The starting design is an antibody Fv against an Imm50 family immunity protein from Clostridium tertium. All structures and outcomes here are computed, with predicted complexes judged at the interface, and none is measured.

Target: MKEIKGYKEIEQLFGYFPTFHDDIIEKIEICNDKLFMIIRMETKPKTISSVVRIEFTLENVFEIRLEGNGYLTESIIFEIEIKTYDFYTQIIVDSTTGLSGNIKAEKVKIKVLY

Starting design: VH: DVQLQESGPGLVKPSQSLSLTCSVTGYSITLIPILNWIRQFPGNKLEWMGYIVVGDKTYYNPSLKNRVSITRDTSKNQFFLKLNSVTAEDTARYYCTRKLRRKYYWGQGTLVTVSA VL: DIVMTQSQKFMSTSVGDRVSITCKASQNVYPNLAWYQQKPGQSPKLLIYSASNRHTGVPDRFTGSGSGTDFTLTINNMKSEDLADYFCQQDGKRPPTFGAGTKLELK

Backbone model:
């Protein structure tokens, strides 16, 4: 099974891996077969007091199914689920308002933006 | 300061529809992304009924999906609950609420009794 | 649905005591857990959100703790105005669900 680069660092920062509930999708950028998703964390980190952002980098994206509901400046996440398969990863975005859907890519990386 | 106030009939007969209004003051509901209805039964049990979000999309508690509808009228700064085919088990205090940044803000609540 | 269980329906306490009210979720909901205070004839009042964050204006004698499925609201130095019903709520999974409440009473 492939591992998601950066997963452990996020888990250490928050004390668990977040579902991103009530966090905000701040930016989605699509360039060729890469997708960048920036989440502004309303969830407080365990070890620091400052606001952090989480960047998802999806590479070799081969499916994007996203729909919007309401204003995109208010993309409030209900839950993000990460499903890892043998040859790809699926990111499922379930939003209360704003962007929802799923994205499939061969590689997914996650990092904290300080 | 934002205030929510419920209004509607306090008594409804079985098999009829319950209709409630939430009047919002101090802020435009067009800027409030999540507006809910929550009820509290005799004995204090609380049940989330559903919400309406910006763009008028709704989400309902599955236990109520076929009976409940939530709508809003932005020109009156109000949103509404309709619950069809009520029984005595729908007797409760009904609250309108708004959710902002992980916090729920509650109205005063209005008691609705379902009785013949 | 996620079941929120507050096993103590009533708790007897005295002014000045430390009181701990528990809430157990049927699944992991951390950190999406809130605590509410409700006095007779009033709507629920938010005390704690995100498991441990005090809402504005809530005295620091109220603390929320716990993770996973097990959560606690602690009142240090209990005061007479703290006599009320206390409810936990999760909203990390749809539908949001509530505990049945714990009523604080004087001994």
């Amino acid at each position: 099974m492939k591992e998601i680069k950066g997963y452990k660092e996020i888990e250490q920062l928050f004390g668990y891996f977040p579902t991103f509930h009530d966090d905000i999708i701040e930016k989605i950028e699509i360039c060729n077969d890469k997708l960048f998703m920036i989440i502004r964390m309303e969830t407080k980190p365990k070890t620091i007091s400052s606001v952090v952002r989480i960047e998802f980098t999806l590479e070799n994206v081969f499916e994007i199914r996203l729909e919007g509901n309401g204003y995109l400046t208010e993309s409030i996440i209900f839950e993000i689920e990460i499903k890892t398969y043998d040859f790809y990863t699926q990111i499922i975005v379930d939003s209360t308002t704003g962007l929802s859907g799923n994205i499939k890519a061969e590689k997914v990386k996650i990092k904290v933006l300080y | 300061d934002v205030q929510l106030q419920e209004s509607g009939p306090g008594l409804v007969k079985p098999s009829q529809s319950l209709s409630l209004t939430c009047s919002v003051t101090g802020y435009s509901i067009t800027l409030i992304p999540i507006l809910n209805w929550i009820r509290q039964f005799p004995g204090n049990k609380l049940e989330w009924m559903g919400y309406i979000v910006v763009g008028d999309k709704t989400y309902y508690n599955p236990s109520l999906k076929n009976r409940v509808s939530i709508t809003r009228d932005t020109s009156k700064n109000q949103f509404f609950l309709k619950l069809n085919s009520v029984t005595a088990e729908d007797t409760a205090r009904y609250y309108c609420t708004r959710k902002l940044r992980r916090k729920y803000y509650w109205g005063q609540g209005t008691l609705v009794t379902v009785s013949a | 649905d996620i079941v929120m269980t507050q096993s103590q329906k009533f708790m007897s306490t005295s002014v000045g005591d430390r009181v701990s009210i528990t809430c157990k979720a049927s699944q992991n909901v951390y950190p999406n857990l809130a605590w509410y205070q409700q006095k007779p004839g009033q709507s629920p009042k938010l005390l704690i959100y995100s498991a441990s964050n005090r809402h504005t204006g809530v005295p620091d004698r109220f603390t929320g703790s716990g993770s996973g499925t097990d959560f606690t609201l602690t009142i240090n130095n209990m005061k007479s105005e703290d006599l009320a019903d206390y409810f936990c709520q999760q909203d990390g999974k749809r539908p949001p669900t509530f505990g049945a409440g714990t009523k604080l009473e004087l001994k």

Binder residues are marked HC (heavy chain) or LC (light chain) and numbered sequentially along each chain. Unmarked residues are the target's.

HC P33, HC I34, HC Y51 and HC V53 cover the strand residues I76, T96 and T97, while HC V54 and HC K57 meet the loop at Y71 and N69. CDR-H3 is basic, with HC K99, HC R101 and HC R102 pairing with D22, E42 and D23 respectively. CDR-L1 lies against Y16 and H21, and CDR-L3 reaches H21, F78, E79 and D94.

## Trial 1

With HC I34Q + HC K99Q + LC Y30F, predicted binding deteriorates sharply from the start. No reliable pose emerges. In the parent sequence these positions pack against T96, bond to H21 and D22, and rest on Y16, respectively. Losing the charge opposite D22 is a plausible cost, but it is not tested alone.

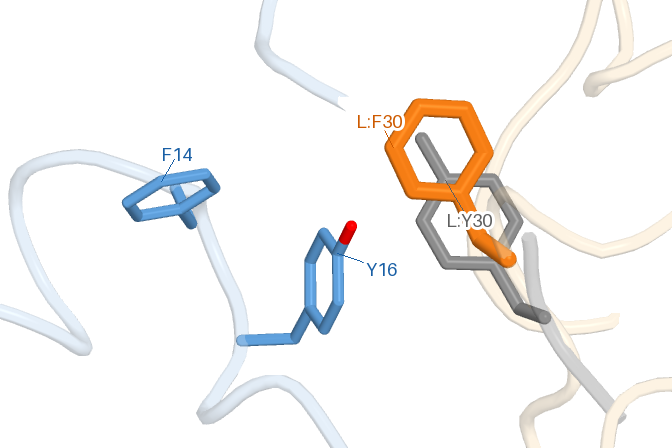
LC Y30F near F14 and Y16, with the old side chain in gray, the new one in orange and target residues in blue. Here and below, any dashes link polar atoms that lie close in one sampled model; the text goes by what most predictions agree on, which may be fewer bonds.

## Trial 2

Carrying HC V54L + LC N32Y, the binder is predicted to bind much like the parent sequence. The CDR-L1 tyrosine keeps the packing on H21 and adds a hydrogen bond to its backbone. The CDR-H2 leucine only grazes Y71, where valine packs, and HC Y51 loses T96. Gain and loss may cancel, and neither substitution is kept.

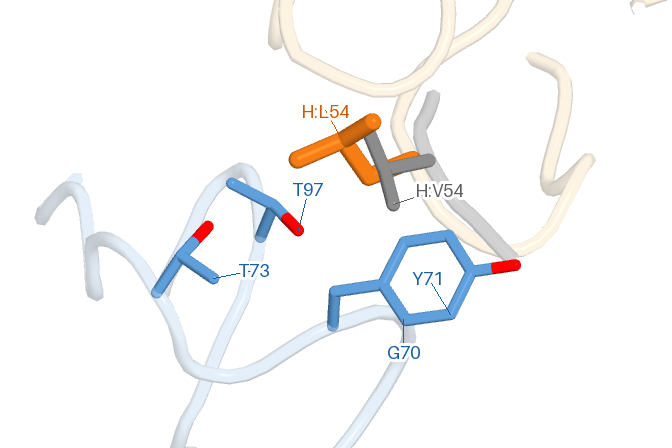
HC V54L beside G70, Y71, T73 and T97.

## Trial 3

Grafting LC N53Q + LC G92L + LC K93R onto the parent sequence greatly loosens its predicted grip. LC N53 and LC G92 make only glancing contacts beforehand, while LC K93 forms a salt bridge with E79. The variant cannot be placed with confidence, so contacts do not identify the cause.

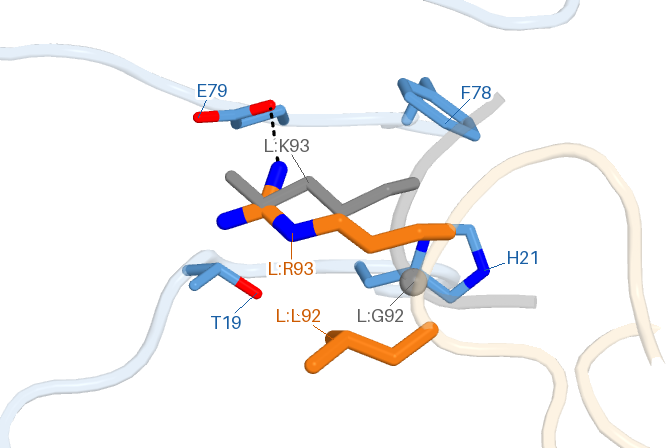
LC G92L + LC K93R with T19, H21, F78 and E79.

## Trial 4

With HC V54L + LC P31L + LC S52Y, predicted binding improves, and this becomes the parent sequence. In CDR-L2, where serine has no steady contact, tyrosine packs against P45 and K46 and hydrogen-bonds to the backbones of F14 and K44. LC L31 rests on Y16 as proline does, and HC L54 only brushes T97.

Nearby, CDR-L1 gains contacts with Y16 and T19, although HC K99 loses its bond to H21. The longer reach of CDR-L2 is a plausible explanation, but no substitution is isolated.

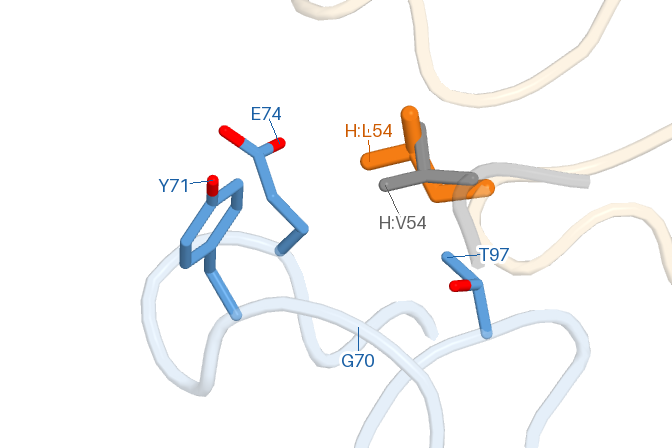
HC V54L among G70, Y71, E74 and T97.

## Trial 5

Carrying LC Y30W + LC L31K + LC G92T, the binder is predicted to bind far worse than the parent sequence. No dependable pose is found. The substitutions enlarge the ring against Y16 and T19, put a charge in place of leucine's packing on Y16, and add a branched side chain near F78. Any of these could disturb the fit.

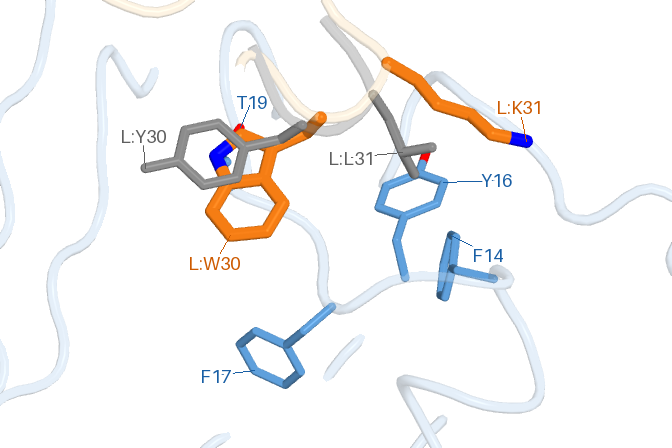
LC Y30W + LC L31K near F14, Y16, F17 and T19.

## Trial 6

Grafting HC R102K + LC Y30I onto the parent sequence leaves its predicted grip about the same. Lysine preserves arginine's bond to the H21 backbone and its packing on D22, and trades a hydrogen bond with T43 for packing on E42. Isoleucine holds Y16 but loses T19. The pair is tolerated but not kept.

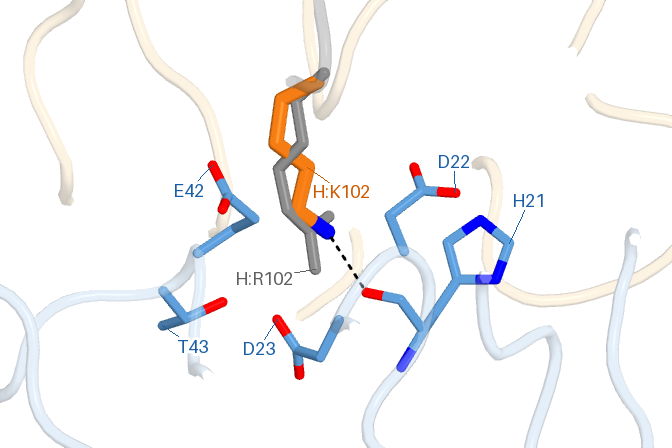
HC R102K with H21, D22, D23, E42 and T43.

## Trial 7

With HC R102Q + LC N32Y, predicted binding improves, giving a new parent sequence. Glutamine gives up arginine's bonds to T43 and the H21 backbone and hydrogen-bonds to D22. Tyrosine loses asparagine's bond to T19 but takes up the H21 backbone and packs on H21 and T43. LC L31 shifts from Y16 toward T43 and K44, and HC L54 gains a backbone bond to N69.

LC N32Y brings no net gain in trial 2, where arginine is still present. The shorter glutamine may leave the ring more room, though the backgrounds differ in other ways too.

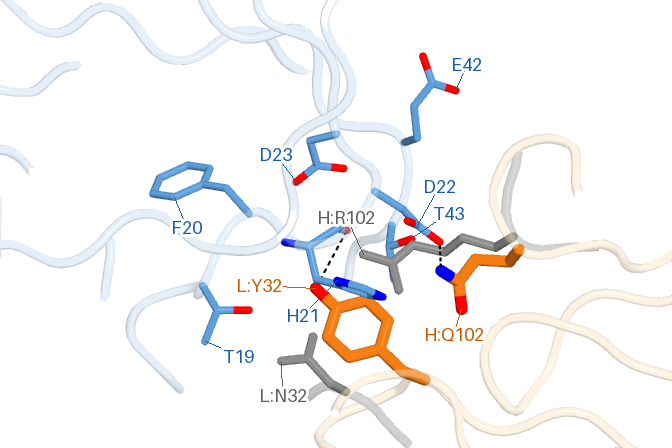
HC R102Q + LC N32Y around T19, H21, D22, E42 and T43.

## Trial 8

Carrying LC L31S, the binder is predicted to bind worse than the parent sequence. Leucine spans T43, K44 and P45, whereas serine rests on Y16. LC Y32 also loses T43, and HC Q102 switches from D22 to T43. A larger nonpolar side chain seems to help seat CDR-L1 against this loop, so leucine stays.

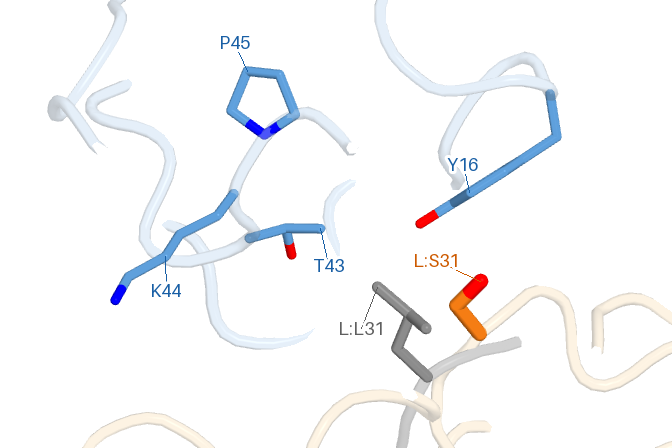
LC L31S with Y16, T43, K44 and P45.

## Trial 9

Grafting HC V53I + LC Y30T + LC Y32N onto the parent sequence greatly loosens its predicted grip. Isoleucine covers T96 and T97 just as valine does. Threonine keeps Y16 but loses T19, and asparagine keeps H21 packing but loses the backbone bond and T43. HC Q102 also leaves D22. Removing both CDR-L1 rings is the likelier cause, though their shares cannot be separated.

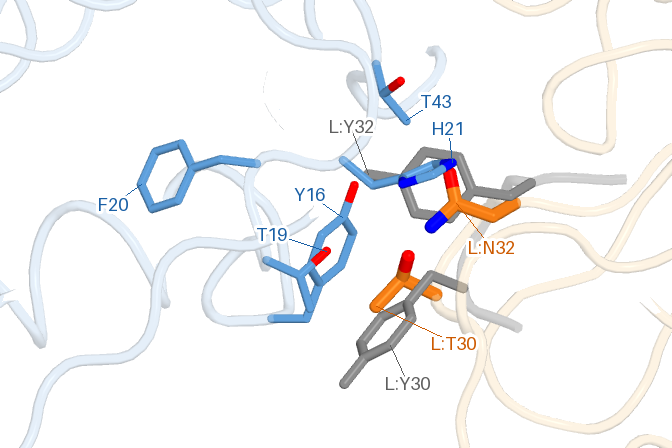
LC Y32N + LC Y30T near Y16, T19, H21 and T43.

## Trial 10

With HC L54M + LC Y30N, predicted binding deteriorates relative to the parent sequence. Methionine retains Y71 packing and the backbone bond to N69 and reaches E74, but the backbone bond to T97 disappears. Asparagine keeps Y16 and loses T19. Isoleucine's loss of T19 is tolerated in trial 6, so that contact alone may not explain the decline.

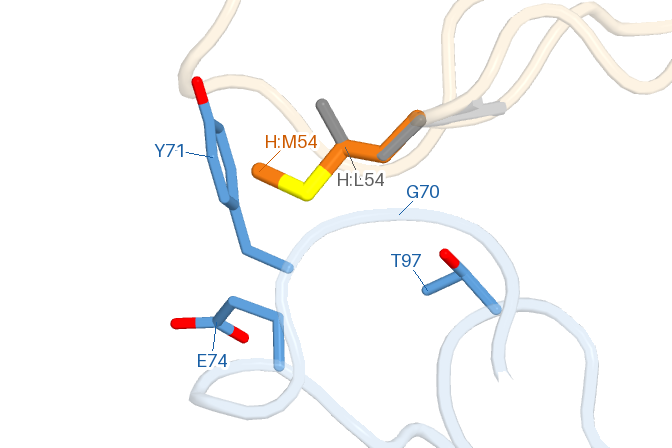
HC L54M beside G70, Y71, E74 and T97.

## Trial 11

Carrying HC L54Y, the binder is predicted to bind worse than the parent sequence. The ring packs more widely than leucine, across G70, Y71, E74 and T97, yet the backbone bond to T97 is lost, as with methionine. That bond may matter more here than added surface.

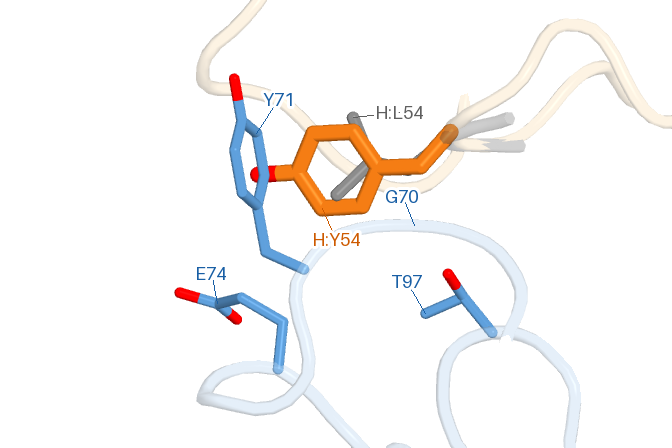
HC L54Y against G70, Y71, E74 and T97.

## Trial 12

Grafting LC G92L onto the parent sequence improves its predicted grip, and the substitution is carried forward. Glycine only skims H21 and F78, while leucine packs on T19 and H21, apparently filling spare space. LC Y32 gains a hydrogen bond to T19, and the improvement comes despite losing the salt bridge from LC K93 to E79.

The same leucine appears in trial 3, so that decline probably reflects its companion substitutions or the earlier background.

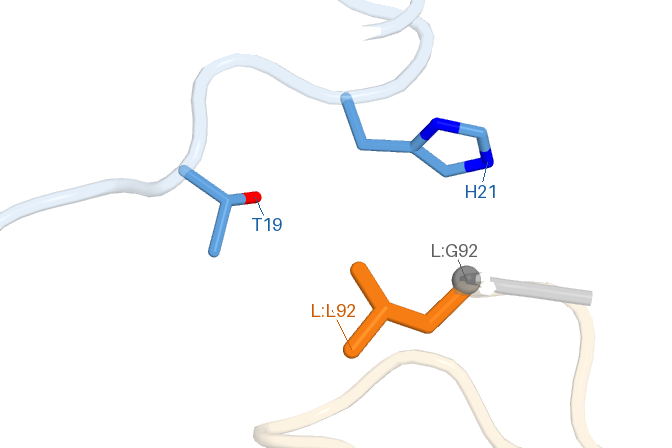
LC G92L next to T19 and H21.

## Trial 13

With HC Y51T + LC L31E + LC R94L, predicted binding deteriorates sharply relative to the parent sequence. The complex has no trustworthy pose. The replaced side chains pack on T96, the T43 to P45 loop and F78, respectively, so three separate patches are disturbed and none can be singled out.

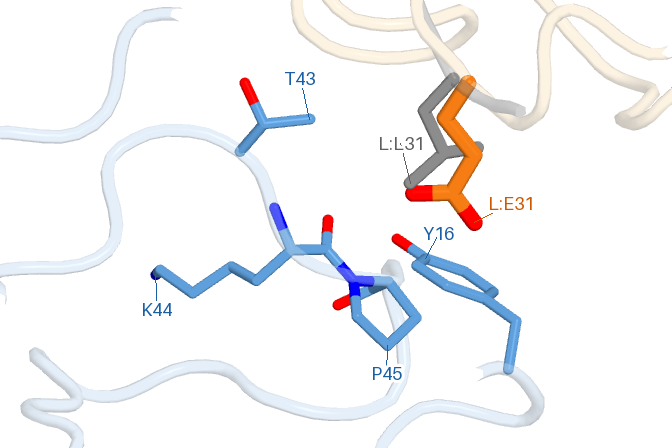
LC L31E laid onto the parent sequence's pose, with Y16, T43, K44 and P45.

## Trial 14

Carrying HC G55A + LC Y32T, the binder is predicted to bind far worse than the parent sequence. Its placement is uncertain. Threonine is probably too short to replace tyrosine's bonds to T19 and the H21 backbone and its packing on H21 and T43. Alanine could also strain CDR-H2, where glycine lightly touches N69 and G70.

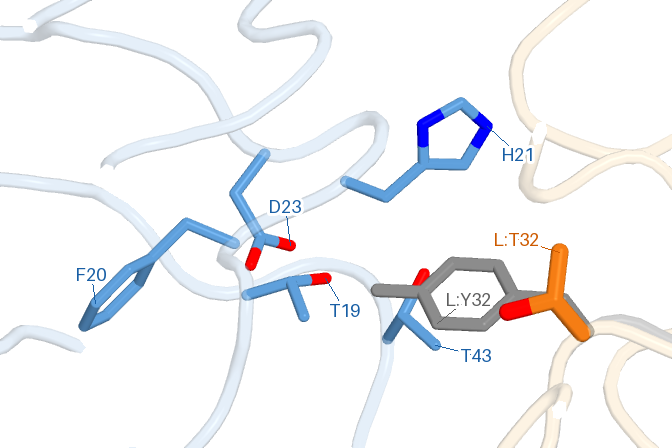
LC Y32T near T19, F20, H21, D23 and T43.

## Trial 15

Grafting LC Y32P onto the parent sequence greatly loosens its predicted grip. Here one substitution is enough to leave no credible pose. Proline has neither the ring's reach to H21 and T43 nor a hydroxyl for hydrogen bonding, and it may also distort the loop.

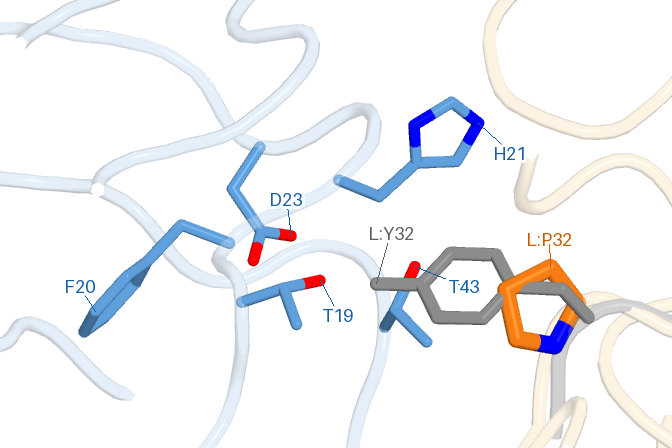
LC Y32P near T19, F20, H21, D23 and T43.

## Trial 16

With LC D91G, predicted binding deteriorates relative to the parent sequence. Glycine removes a like charge near D22 and keeps the backbone bond to H21, while the distant HC L54 loses its bond to N69. The local contacts do not explain the decline, though glycine may make CDR-L3 too flexible.

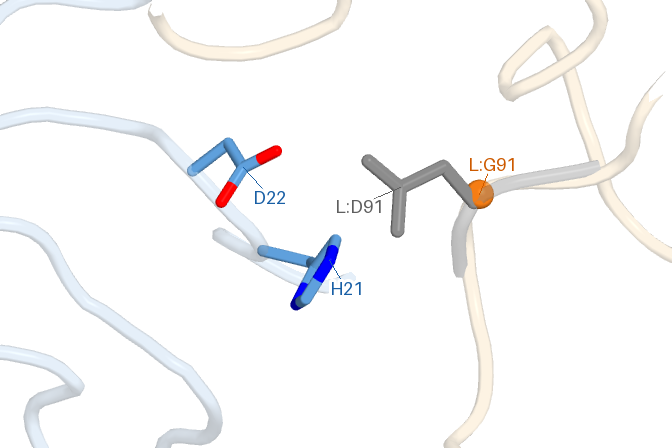
LC D91G beside H21 and D22.

## Trial 17

Carrying HC T30R + LC Y52N, the binder is predicted to bind much like the parent sequence. Arginine, like threonine, only grazes Y71. Asparagine keeps packing and a backbone bond at K46 but gives up tyrosine's contacts with K44 and P45. The ring therefore seems dispensable in this pairing, which is not kept.

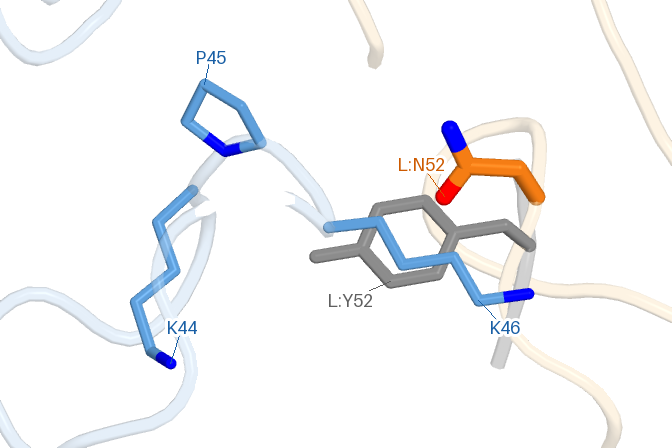
LC Y52N with K44, P45 and K46.

## The final design

The best design comes from trial 12 and carries HC V54L + HC R102Q + LC P31L + LC N32Y + LC S52Y + LC G92L. It is predicted to bind far better than the start, with a confidently modelled interface.

Final design: VH: DVQLQESGPGLVKPSQSLSLTCSVTGYSITLIPILNWIRQFPGNKLEWMGYIVLGDKTYYNPSLKNRVSITRDTSKNQFFLKLNSVTAEDTARYYCTRKLRQKYYWGQGTLVTVSA VL: DIVMTQSQKFMSTSVGDRVSITCKASQNVYLYLAWYQQKPGQSPKLLIYSAYNRHTGVPDRFTGSGSGTDFTLTINNMKSEDLADYFCQQDLKRPPTFGAGTKLELK

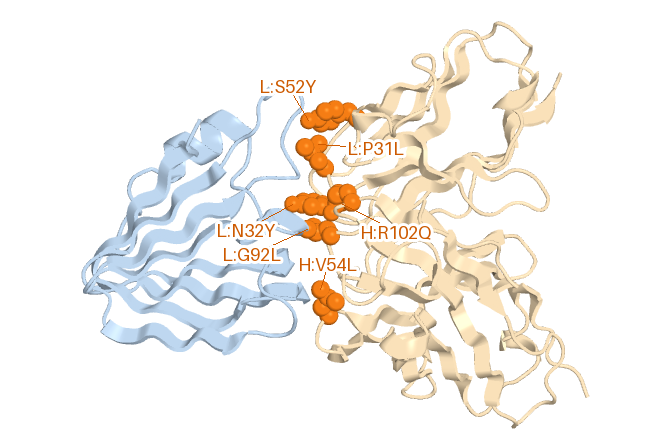
The whole final complex, with the target in pale blue, the binder in pale orange and side chains that differ from the start as orange spheres.

## What the target wants

The predictions favor close packing around T19 and H21, from a hydrogen-bonding tyrosine at LC 32 and a leucine at LC 92. They also favor leucine at LC 31 against T43 to P45. Single substitutions support all three. LC 52 reaches K46 with either tyrosine or asparagine, and LC 30 covers Y16 with tyrosine or, in one pairing, isoleucine.

At D22 and E42, the favored design keeps the positive charges of HC K99 and HC R101, while neutral glutamine serves at HC 102 alongside LC Y32. Nonpolar and aromatic heavy-chain residues cover I76, T96 and T97, and leucine at HC 54 accompanies backbone bonds to both N69 and T97.

The predictions disfavor proline at LC 32, serine at LC 31, tyrosine at HC 54 and glycine at LC 91. The last two caution against assuming that wider packing, or the removal of an apparent charge clash, will help on this surface.